The binder covers a mixed patch of its target: the greasy face of a helix, the edge of a neighbouring strand region, and loops that bring both acidic and basic side chains within reach. The target is a glutathione S-transferase from Micrococcales, possibly only one domain of it, and the binder is an antibody Fv with heavy and light chains. Every structure and every outcome below was computed, with designs judged on their modelled binding interface; nothing was measured.

Target sequence: MAHRTDWDEALVTGEYRTSTRGASLDDVGFIHASRREQLPAVARFVHAGDTEELCVLVLDSETIEAAGTDVRLEDGGDGQLFPHVFGPIRPEWVHDVLPAVIGADGELRF
Starting design: VH: QVQLKESGPGLVAPSQSLSITCTVSGFLSLYYYVNWVRQPPGKGLEWLGMINDGGGTAYNSALKSRLSISKDNSKSQVFLKMNSLHTDDTARYYCARLDYLMKEYWGQGTTLTVSS VL: DIQMTQSPASLSASVGETVTITCRASGNIGSYLAWYQQKQGKSPQLLVYYASDLADGVPSRFSGSGSGTQYSLKINSLQPEDFGSYYCQHHTSDSSTFGGGTKLEIK

Modelled complex:
Amino acid sequence: MAHRTDWDEALVTGEYRTSTRGASLDDVGFIHASRREQLPAVARFVHAGDTEELCVLVLDSETIEAAGTDVRLEDGGDGQLFPHVFGPIRPEWVHDVLPAVIGADGELRF
Amino acid sequence: QVQLKESGPGLVAPSQSLSITCTVSGFLSLYYYVNWVRQPPGKGLEWLGMINDGGGTAYNSALKSRLSISKDNSKSQVFLKMNSLHTDDTARYYCARLDYLMKEYWGQGTTLTVSS
Amino acid sequence: DIQMTQSPASLSASVGETVTITCRASGNIGSYLAWYQQKQGKSPQLLVYYASDLADGVPSRFSGSGSGTQYSLKINSLQPEDFGSYYCQHHTSDSSTFGGGTKLEIK
């Protein structure tokens, strides 16, 4: 899940370096990602009251790992495993960009 | 088991600064907020501010100029600093941690008295 | 800034009664509303989140409802342990506001 402005910047620079909630790769050491089924709960929490334009960047971990960037499934502290990307995301790894909206009811639609 | 414990000075003179430490054990989730909340004697809850897992902060707009929240992940500690104390800042100060699964844990609170 | 107006400020009721506490937001808060219980001398405890979802371990006699600017907490069949103070809270990724609170006392 990304702000559209951060994605647009990454298309220019060749690197997406934002983790979640404005935290950078340099601050956290990895970029937070989630599986499709994990995204509604995480998005409702992370983007509560967020009015900026959002999108979903669809990635394939095999493509990322083949390019030499490590992807690890790590425990979020609750027994759920979350993908962590240990390096900047290159735009060529993103095979779809889905418009996303958090509705007035707090539900994610994408 | 997740536990939070606030530690602070107890008694401080007006115009001085407050520093309270929230120590978190059993750090469970990667997506969370730690909130600071105070309660003056016999009064309601007042939100002071928060820090998220990535270090992003937000503050009560009425108090923002006097507040700073930071954390040290290596020590599992969150810090509240408040400058230019007034007697009206006398309250019980709580830290609370909310995760994305909507599980929330509160410390027992620590009392701050601001008296000349 | 969102303001939260909670009513009533105090309420007397007997064991076995049903009570309703209300909270009104100054603008649409998208169901980002929580309810807390605080017993005297204790830390607050989360009862309801996202307007209507019960927190773990909260008895089903508690229920939250509402949308937009108006929200309610209903407590069916009051038990002795339900007496105390109740707060609504609006919480987003970058702000939070508590209501003024409701003290629920034995009649």
């Amino acid at each position: 899940m990304a702000h559209r402005t951060d994605w647009d910047e990454a298309l220019v620079t060749g690197e997406y370096r934002t983790s979640t909630r404005g935290a950078s790769l340099d601050d956290v050491g990895f970029i937070h990602a989630s599986r499709r089924e994990q995204l509604p709960a995480v998005a409702r929490f992370v983007h509560a009251g967020d009015t900026e334009e959002l999108c979903v960047l669809v990635l394939d971990s095999e493509t990322i790992e083949a390019a030499g960037t490590d992807v690890r499934l790590e425990d979020g502290g609750d027994g759920q495993l979350f993908p962590h990307v240990f390096g900047p995301i290159r735009p060529e790894w993103v095979h779809d960009v889905l418009p996303a909206v958090i509705g007035a009811d707090g539900e994610l639609r994408f | 088991q997740v536990q939070l414990k606030e530690s602070g000075p107890g008694l401080v003179a007006p115009s001085q600064s407050l520093s309270i430490t929230c120590t978190v054990s059993g750090f469970l989730s990667l997506y969370y907020y730690v909130n600071w909340v105070r309660q003056p004697p016999g009064k309601g809850l007042e939100w002071l501010g928060m820090i998220n897992d990535g270090g992003g902060t937000a503050y009560n707009s009425a108090l923002k100029s006097r507040l700073s929240i930071s954390k040290d992940n290596s020590k599992s500690q969150v810090f509240l600093k408040m400058n230019s104390l007034h007697t009206d800042d006398t309250a019980r100060y709580y830290c609370a941690r909310l995760d994305y699964l909507m599980k929330e844990y509160w410390g027992q609170g620590t009392t701050l008295t601001v008296s000349s | 800034d969102i303001q939260m107006t909670q009513s009533p400020a105090s309420l007397s009721a007997s064991v076995g009664e049903t009570v309703t506490i209300t909270c009104r937001a100054s603008g649409n808060i998208g169901s980002y509303l929580a309810w807390y219980q605080q017993k005297q001398g204790k830390s607050p405890q989360l009862l309801v989140y996202y307007a209507s979802d019960l927190a773990d371990g909260v008895p089903s006699r508690f229920s939250g409802s509402g949308s937009g600017t108006q929200y309610s907490l209903k407590i069916n069949s009051l038990q002795p342990e339900d007496f105390g103070s109740y707060y609504c809270q609006h919480h987003t990724s970058d702000s939070s506001t508590f209501g003024g609170g409701t003290k629920l006392e034995i009649k």

Numbering runs sequentially along each chain as shown. Binder residues are always labelled heavy or light; all others belong to the target. In the starting model, heavy Tyr31 and Tyr100 lay against the helix residues Val42 and Phe45 and the strand residue Phe82, and Tyr100 also hydrogen-bonded to Asp78 and Gln80. Heavy Leu28 and Leu30 paired through their backbones with the strand region around Gly76 to Asp78. Light Tyr32 and Tyr50 packed on Arg44, while light Thr92 and Ser93 met the loop at Ala48.

The first variant had isoleucine in place of heavy Leu28, arginine in place of light Tyr32 and leucine in place of light Tyr50. It was predicted to bind far more weakly, and the starting design remained the running best. Both light tyrosines had packed on Arg44, and Tyr32 had also hydrogen-bonded to its backbone; the new model gave no reliable placement for any changed residue. One likely factor was the positive charge brought close to Arg44.

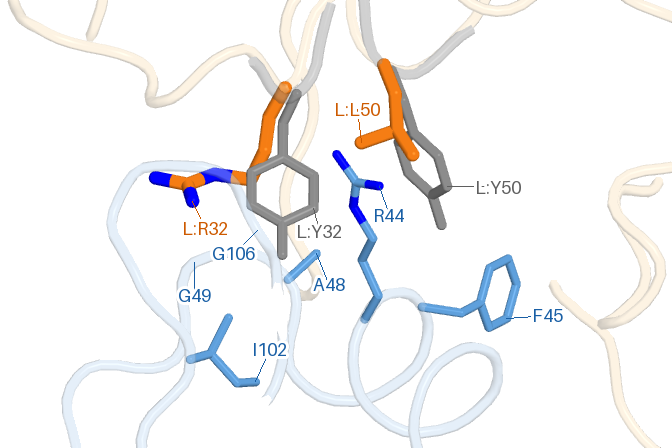
Arginine in place of light Tyr32 and leucine in place of light Tyr50, laid onto the earlier pose near Arg44 and Ala48, with old side chains gray, new ones orange and target residues blue. In every panel, a dashed line is a polar contact in that particular model; the text goes by what most predictions agree on, which may be fewer bonds.

Another variant combined asparagine in place of heavy Leu30, tyrosine in place of heavy Asp53 and glutamate in place of heavy Leu101. The changes were predicted to be severely damaging together, and none was kept. Leu30 had packed on His32 and Gly76, Asp53 had made only marginal contact, and Leu101 had rested on Asp78. No dependable contacts replaced these. Glutamate probably suited position 101 poorly, since it set a negative charge near Asp78.

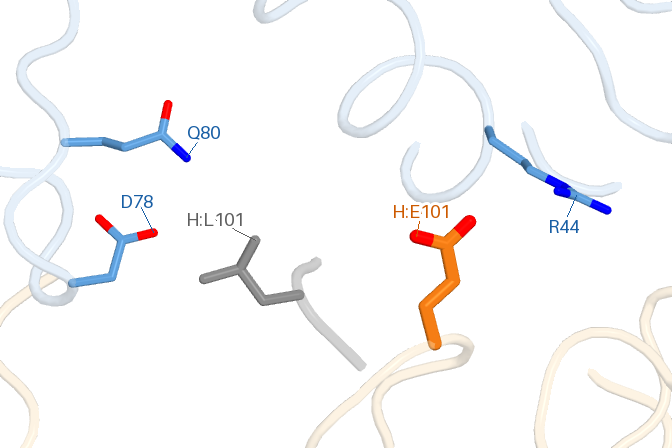
Glutamate in place of heavy Leu101, laid onto the earlier pose, with Asp78, Arg44 and Gln80.

With serine in place of heavy Tyr31 and arginine in place of heavy Tyr100, the modelled interaction got weaker, so the running best was unchanged. Ser31 kept only Phe45 out of six packing partners and lost the hydrogen bond to His32. Arg100 gained a salt bridge with Asp78 and a hydrogen bond to the backbone of Gly76, but gave up packing on Ala41. The small serine probably left much of the greasy surface uncovered, which the new salt bridge did not offset.

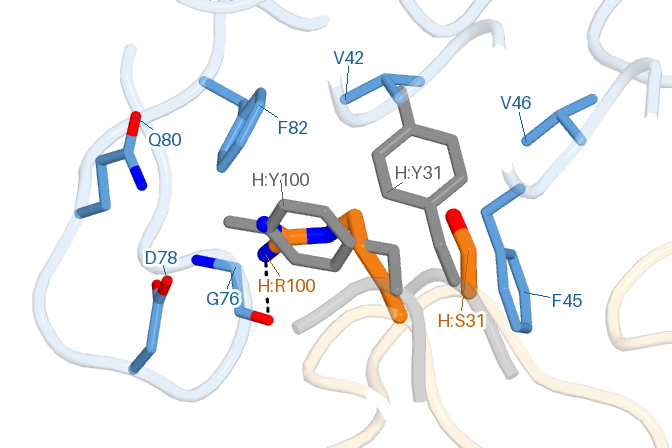
Serine in place of heavy Tyr31 and arginine in place of heavy Tyr100, near Val42, Phe45, Asp78 and Phe82.

Proline in place of heavy Ser29 was paired with arginine in place of heavy Tyr33. This variant was predicted to destabilize the complex strongly, and the starting design stayed in place. Ser29 had only grazed Gly76 and Gly77, whereas Tyr33 had packed on Phe45 and hydrogen-bonded to its backbone. Neither new residue was placed with confidence. Proline's rigidity may have disturbed the loop, but this variant alone could not separate the two changes.

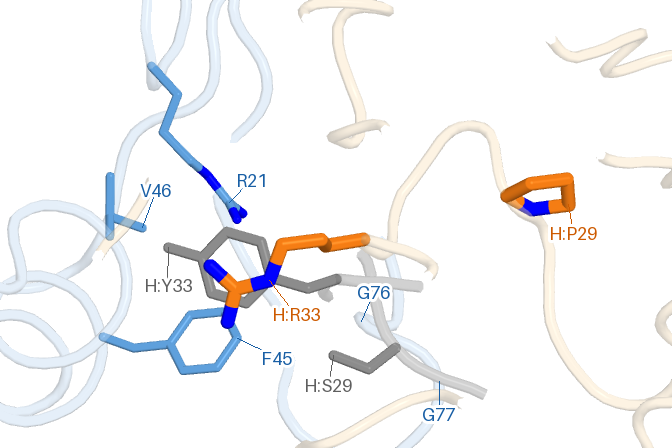
Proline in place of heavy Ser29 and arginine in place of heavy Tyr33, laid onto the earlier pose near Phe45, Gly76 and Gly77.

Next came histidine in place of heavy Tyr100 and isoleucine in place of heavy Leu101, predicted to be very harmful as a pair and not carried forward. The tyrosine's broad packing and its bonds to Asp78 and Gln80 had no trustworthy counterpart in the new model, nor did Leu101's contact with Asp78. Histidine is aromatic but smaller than tyrosine, so it may have filled the site less well.

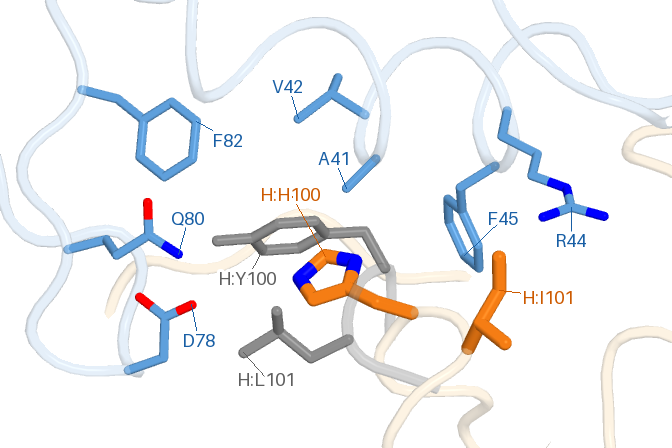
Histidine in place of heavy Tyr100 and isoleucine in place of heavy Leu101, laid onto the earlier pose near Val42, Phe45, Asp78 and Phe82.

Serine in place of heavy Leu28 and arginine in place of light Tyr32 gave a variant predicted to bind more weakly than the running best, which did not change. Ser28 lost the backbone pairing with Gly77 and Asp78 and made only slight contact. Light Arg32 shifted onto Ala48 and Gly49, losing both its packing on Arg44 and the hydrogen bond to that residue's backbone. Repulsion between two arginines would fit this retreat.

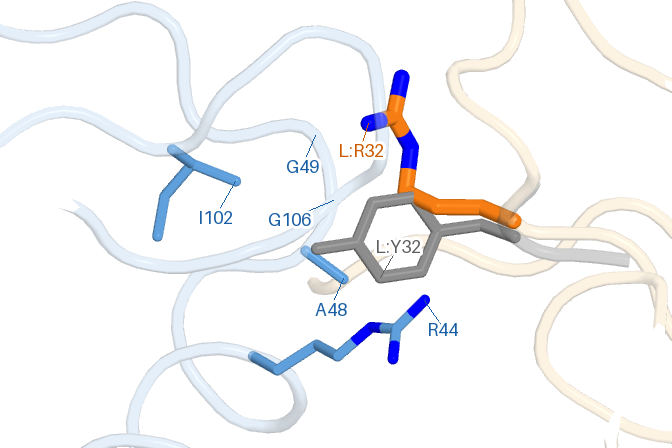
Arginine in place of light Tyr32, near Arg44, Ala48 and Gly49.

Glycine in place of heavy Ser29 together with arginine in place of heavy Tyr33 was predicted to be advantageous, and both changes entered the running best. Arg33 preserved the packing on Phe45 and the hydrogen bond to its backbone, and Gly29 touched the strand as lightly as serine had. Elsewhere, heavy Tyr31 lost its bond to His32 and light Tyr32 its packing on Arg44, so the contacts do not explain the gain. However, Arg33 was also present in the proline variant, which points to proline at position 29 as the source of that earlier failure.

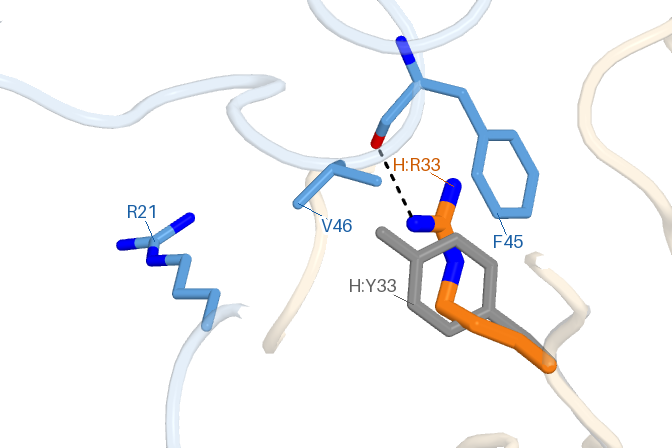
Arginine in place of heavy Tyr33, near Arg21, Phe45 and Val46.

On this new background, phenylalanine replaced heavy Leu30, lysine replaced heavy Tyr100 and tryptophan replaced light Tyr50. The modelled interaction became much weaker, and the running best stood. Leu30 had by now packed on Phe82 and His84 as well as His32 and Gly76, yet none of the three new residues was placed reliably. Lysine lacks the aromatic ring that Tyr100 had set against Phe45 and Phe82, a plausible part of the loss.

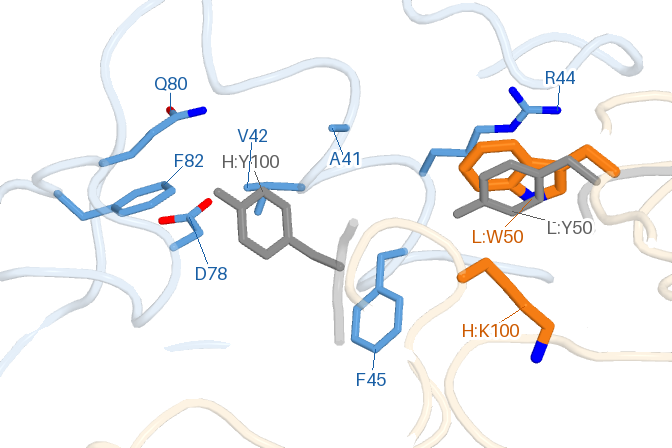
Lysine in place of heavy Tyr100 and tryptophan in place of light Tyr50, laid onto the earlier pose near Arg44, Phe45, Asp78 and Phe82.

Valine in place of heavy Tyr32 and aspartate in place of heavy Asn52 were together predicted to be highly damaging, and were dropped. Tyr32 had only brushed Phe45, and Asn52 had only brushed Arg21. Such faint contacts do not account for so large a loss, particularly as aspartate's charge is opposite to that of Arg21.

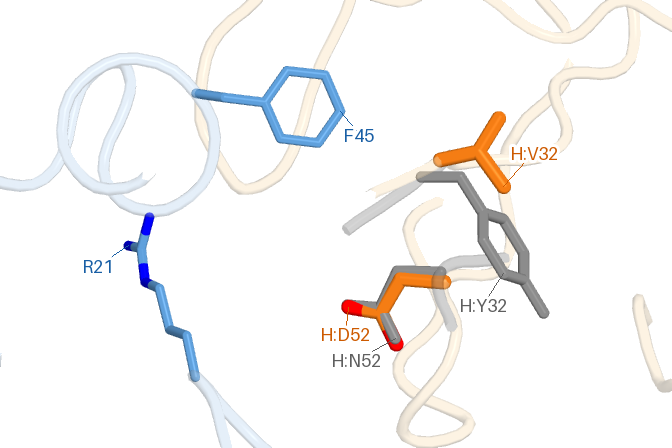
Aspartate in place of heavy Asn52 and valine in place of heavy Tyr32, laid onto the earlier pose near Arg21 and Phe45.

A further variant carried tryptophan in place of heavy Leu28, asparagine in place of heavy Tyr100 and asparagine in place of light Ser31. It was predicted to bind far more weakly, leaving the running best untouched. The old residues had contributed slight contact with Gly77, the broad Tyr100 packing with its bond to Asp78, and a light Ser31 hydrogen bond to Arg44. None was dependably replaced. Asparagine is probably too small and polar to cover the greasy patch beneath position 100.

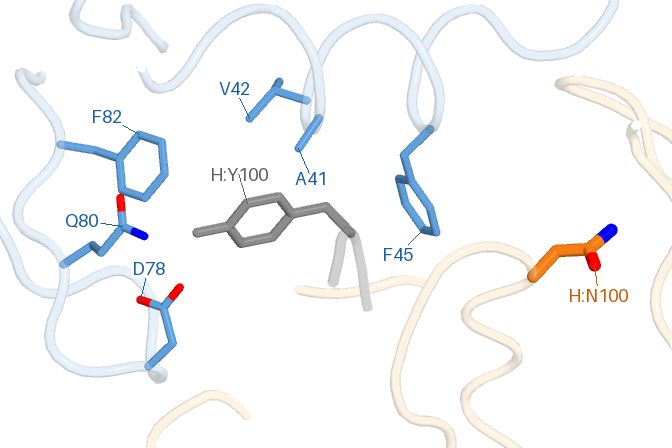
Asparagine in place of heavy Tyr100, laid onto the earlier pose near Ala41, Val42, Phe45, Asp78 and Phe82.

Serine in place of heavy Leu30, asparagine in place of heavy Gly54 and phenylalanine in place of light Gly30 were predicted to destabilize the complex severely, and none was retained. There were gains: Asn54 hydrogen-bonded to the backbone of Thr20 and packed on Ala23, and light Phe30 packed on Ala104. But the whole pose shifted, heavy Met102 left Phe45, and light Ser93 lost its side-chain bonds to Arg21 and Ala48. Ser30 kept only Gly76, probably because it is too short to reach further.

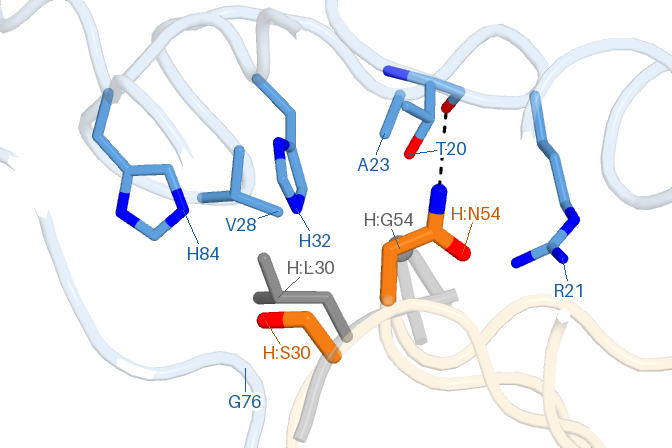
Serine in place of heavy Leu30 and asparagine in place of heavy Gly54, near Thr20, Ala23, His32, Gly76 and His84.

Arginine in place of heavy Tyr32, glutamate in place of heavy Asp99 and isoleucine in place of light Thr92 were predicted to be sharply harmful in combination, so the running best held. The two heavy residues had barely met Phe45, and light Thr92 had packed on Ala48 and Gly49. With no reliable new contacts, the cause stayed unclear.

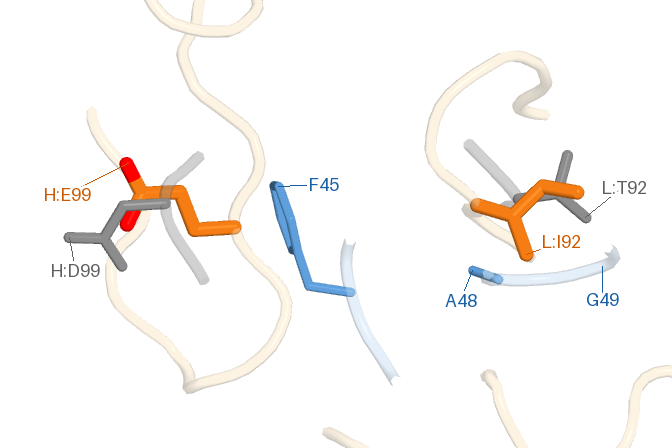
Isoleucine in place of light Thr92 and glutamate in place of heavy Asp99, laid onto the earlier pose near Phe45, Ala48 and Gly49.

In another variant, phenylalanine stood in place of heavy Leu28 and arginine in place of heavy Tyr100. Binding was predicted to be much weaker, and neither change was adopted. Leu28 had made little contact, while Tyr100 had covered Ala41, Val42, Phe45 and Phe82 and bonded to Asp78. Arginine's charge could suit Asp78, but it cannot supply the lost aromatic surface, a likely contributor here.

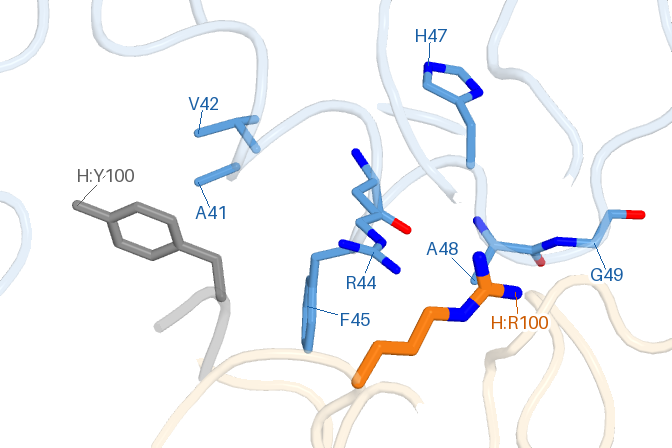
Arginine in place of heavy Tyr100, laid onto the earlier pose near Ala41, Val42, Arg44 and Phe45.

Methionine in place of light Tyr32 and lysine in place of light Tyr50 produced a weaker modelled interaction, and the running best was kept. Met32 packed on Ala48 and added Gly49. Lys50 formed a salt bridge with Glu107, but replaced packing on Arg44 with a like charge nearby, and heavy Met102 lost Phe45. Repulsion at Arg44 may have outweighed the new salt bridge.

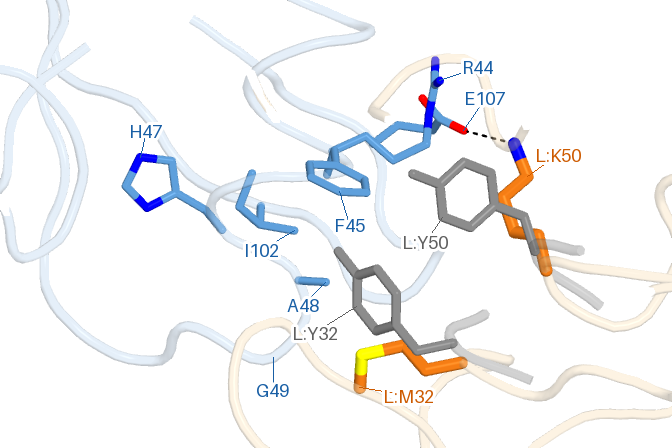
Methionine in place of light Tyr32 and lysine in place of light Tyr50, near Arg44, Ala48, Gly49 and Glu107.

Alanine in place of heavy Gly26, aspartate in place of heavy Leu30 and phenylalanine in place of light Ser93 were together predicted to bind more tightly, and all three joined the running best. Position 26 had no steady contact before or after. Asp30 gained hydrogen bonds to His32 and His84 while still packing on His32, Gly76 and Phe82. Light Phe93 gave up side-chain bonds to Arg21 and Ala48 for packing on Arg21, Gly49 and Asp50, and kept its backbone pairing with Ala48. Aspartate's polar, acidic character plausibly suited the two histidines, though the three changes were not tested apart.

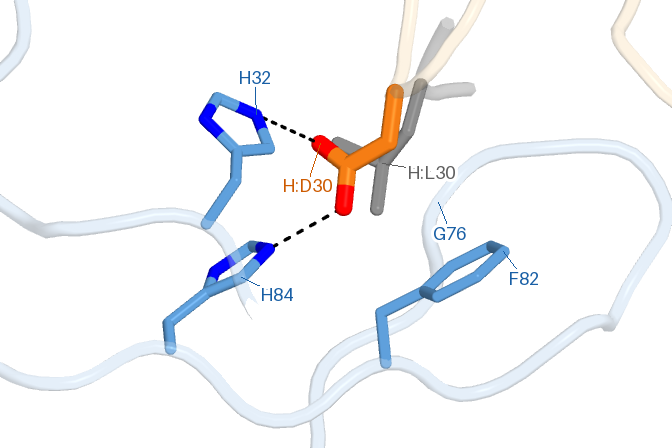
Aspartate in place of heavy Leu30, near His32, Gly76, Phe82 and His84.

This last variant was the best overall, predicted to bind far more tightly than the starting design, with a moderately confident interface. It carries heavy Ala26, Gly29, Asp30 and Arg33, and light Phe93.

Final design: VH: QVQLKESGPGLVAPSQSLSITCTVSAFLGDYYRVNWVRQPPGKGLEWLGMINDGGGTAYNSALKSRLSISKDNSKSQVFLKMNSLHTDDTARYYCARLDYLMKEYWGQGTTLTVSS VL: DIQMTQSPASLSASVGETVTITCRASGNIGSYLAWYQQKQGKSPQLLVYYASDLADGVPSRFSGSGSGTQYSLKINSLQPEDFGSYYCQHHTFDSSTFGGGTKLEIK

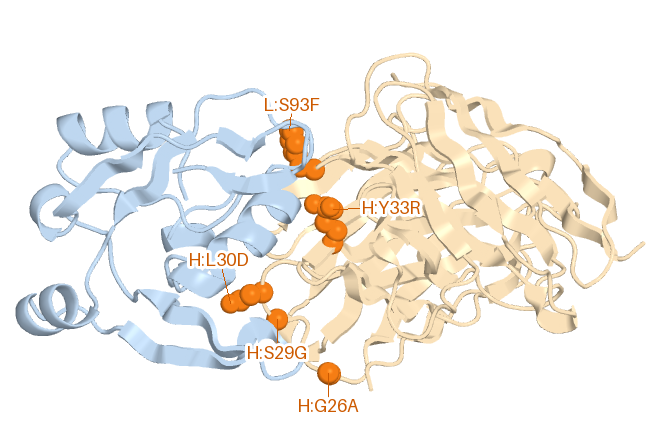
The whole final complex, with the target pale blue, the binder pale orange and the side chains that differ from the start shown as orange spheres.

Taken together, the predictions favored a large aromatic side chain at heavy position 100, over Ala41, Val42, Phe45 and Phe82. Arginine, lysine, histidine and asparagine all fared worse there, though always alongside other changes. Heavy Tyr31 appeared to serve the same greasy patch. At heavy position 30, aspartate beside His32 and His84 was part of a favorable set, while asparagine, serine and phenylalanine appeared only in losing ones. Heavy position 33 accepted arginine, which held Phe45 as tyrosine had, and position 29 favored glycine over proline. On the light chain, the predictions favored keeping Tyr32 and Tyr50 near Arg44 and avoiding added positive charge there, while phenylalanine at position 93 was compatible with the loop from Ala48 to Asp50. Near Asp78, an extra acidic side chain at heavy position 101 looked unwise, and a salt bridge to Asp78 did not make up for lost aromatic packing.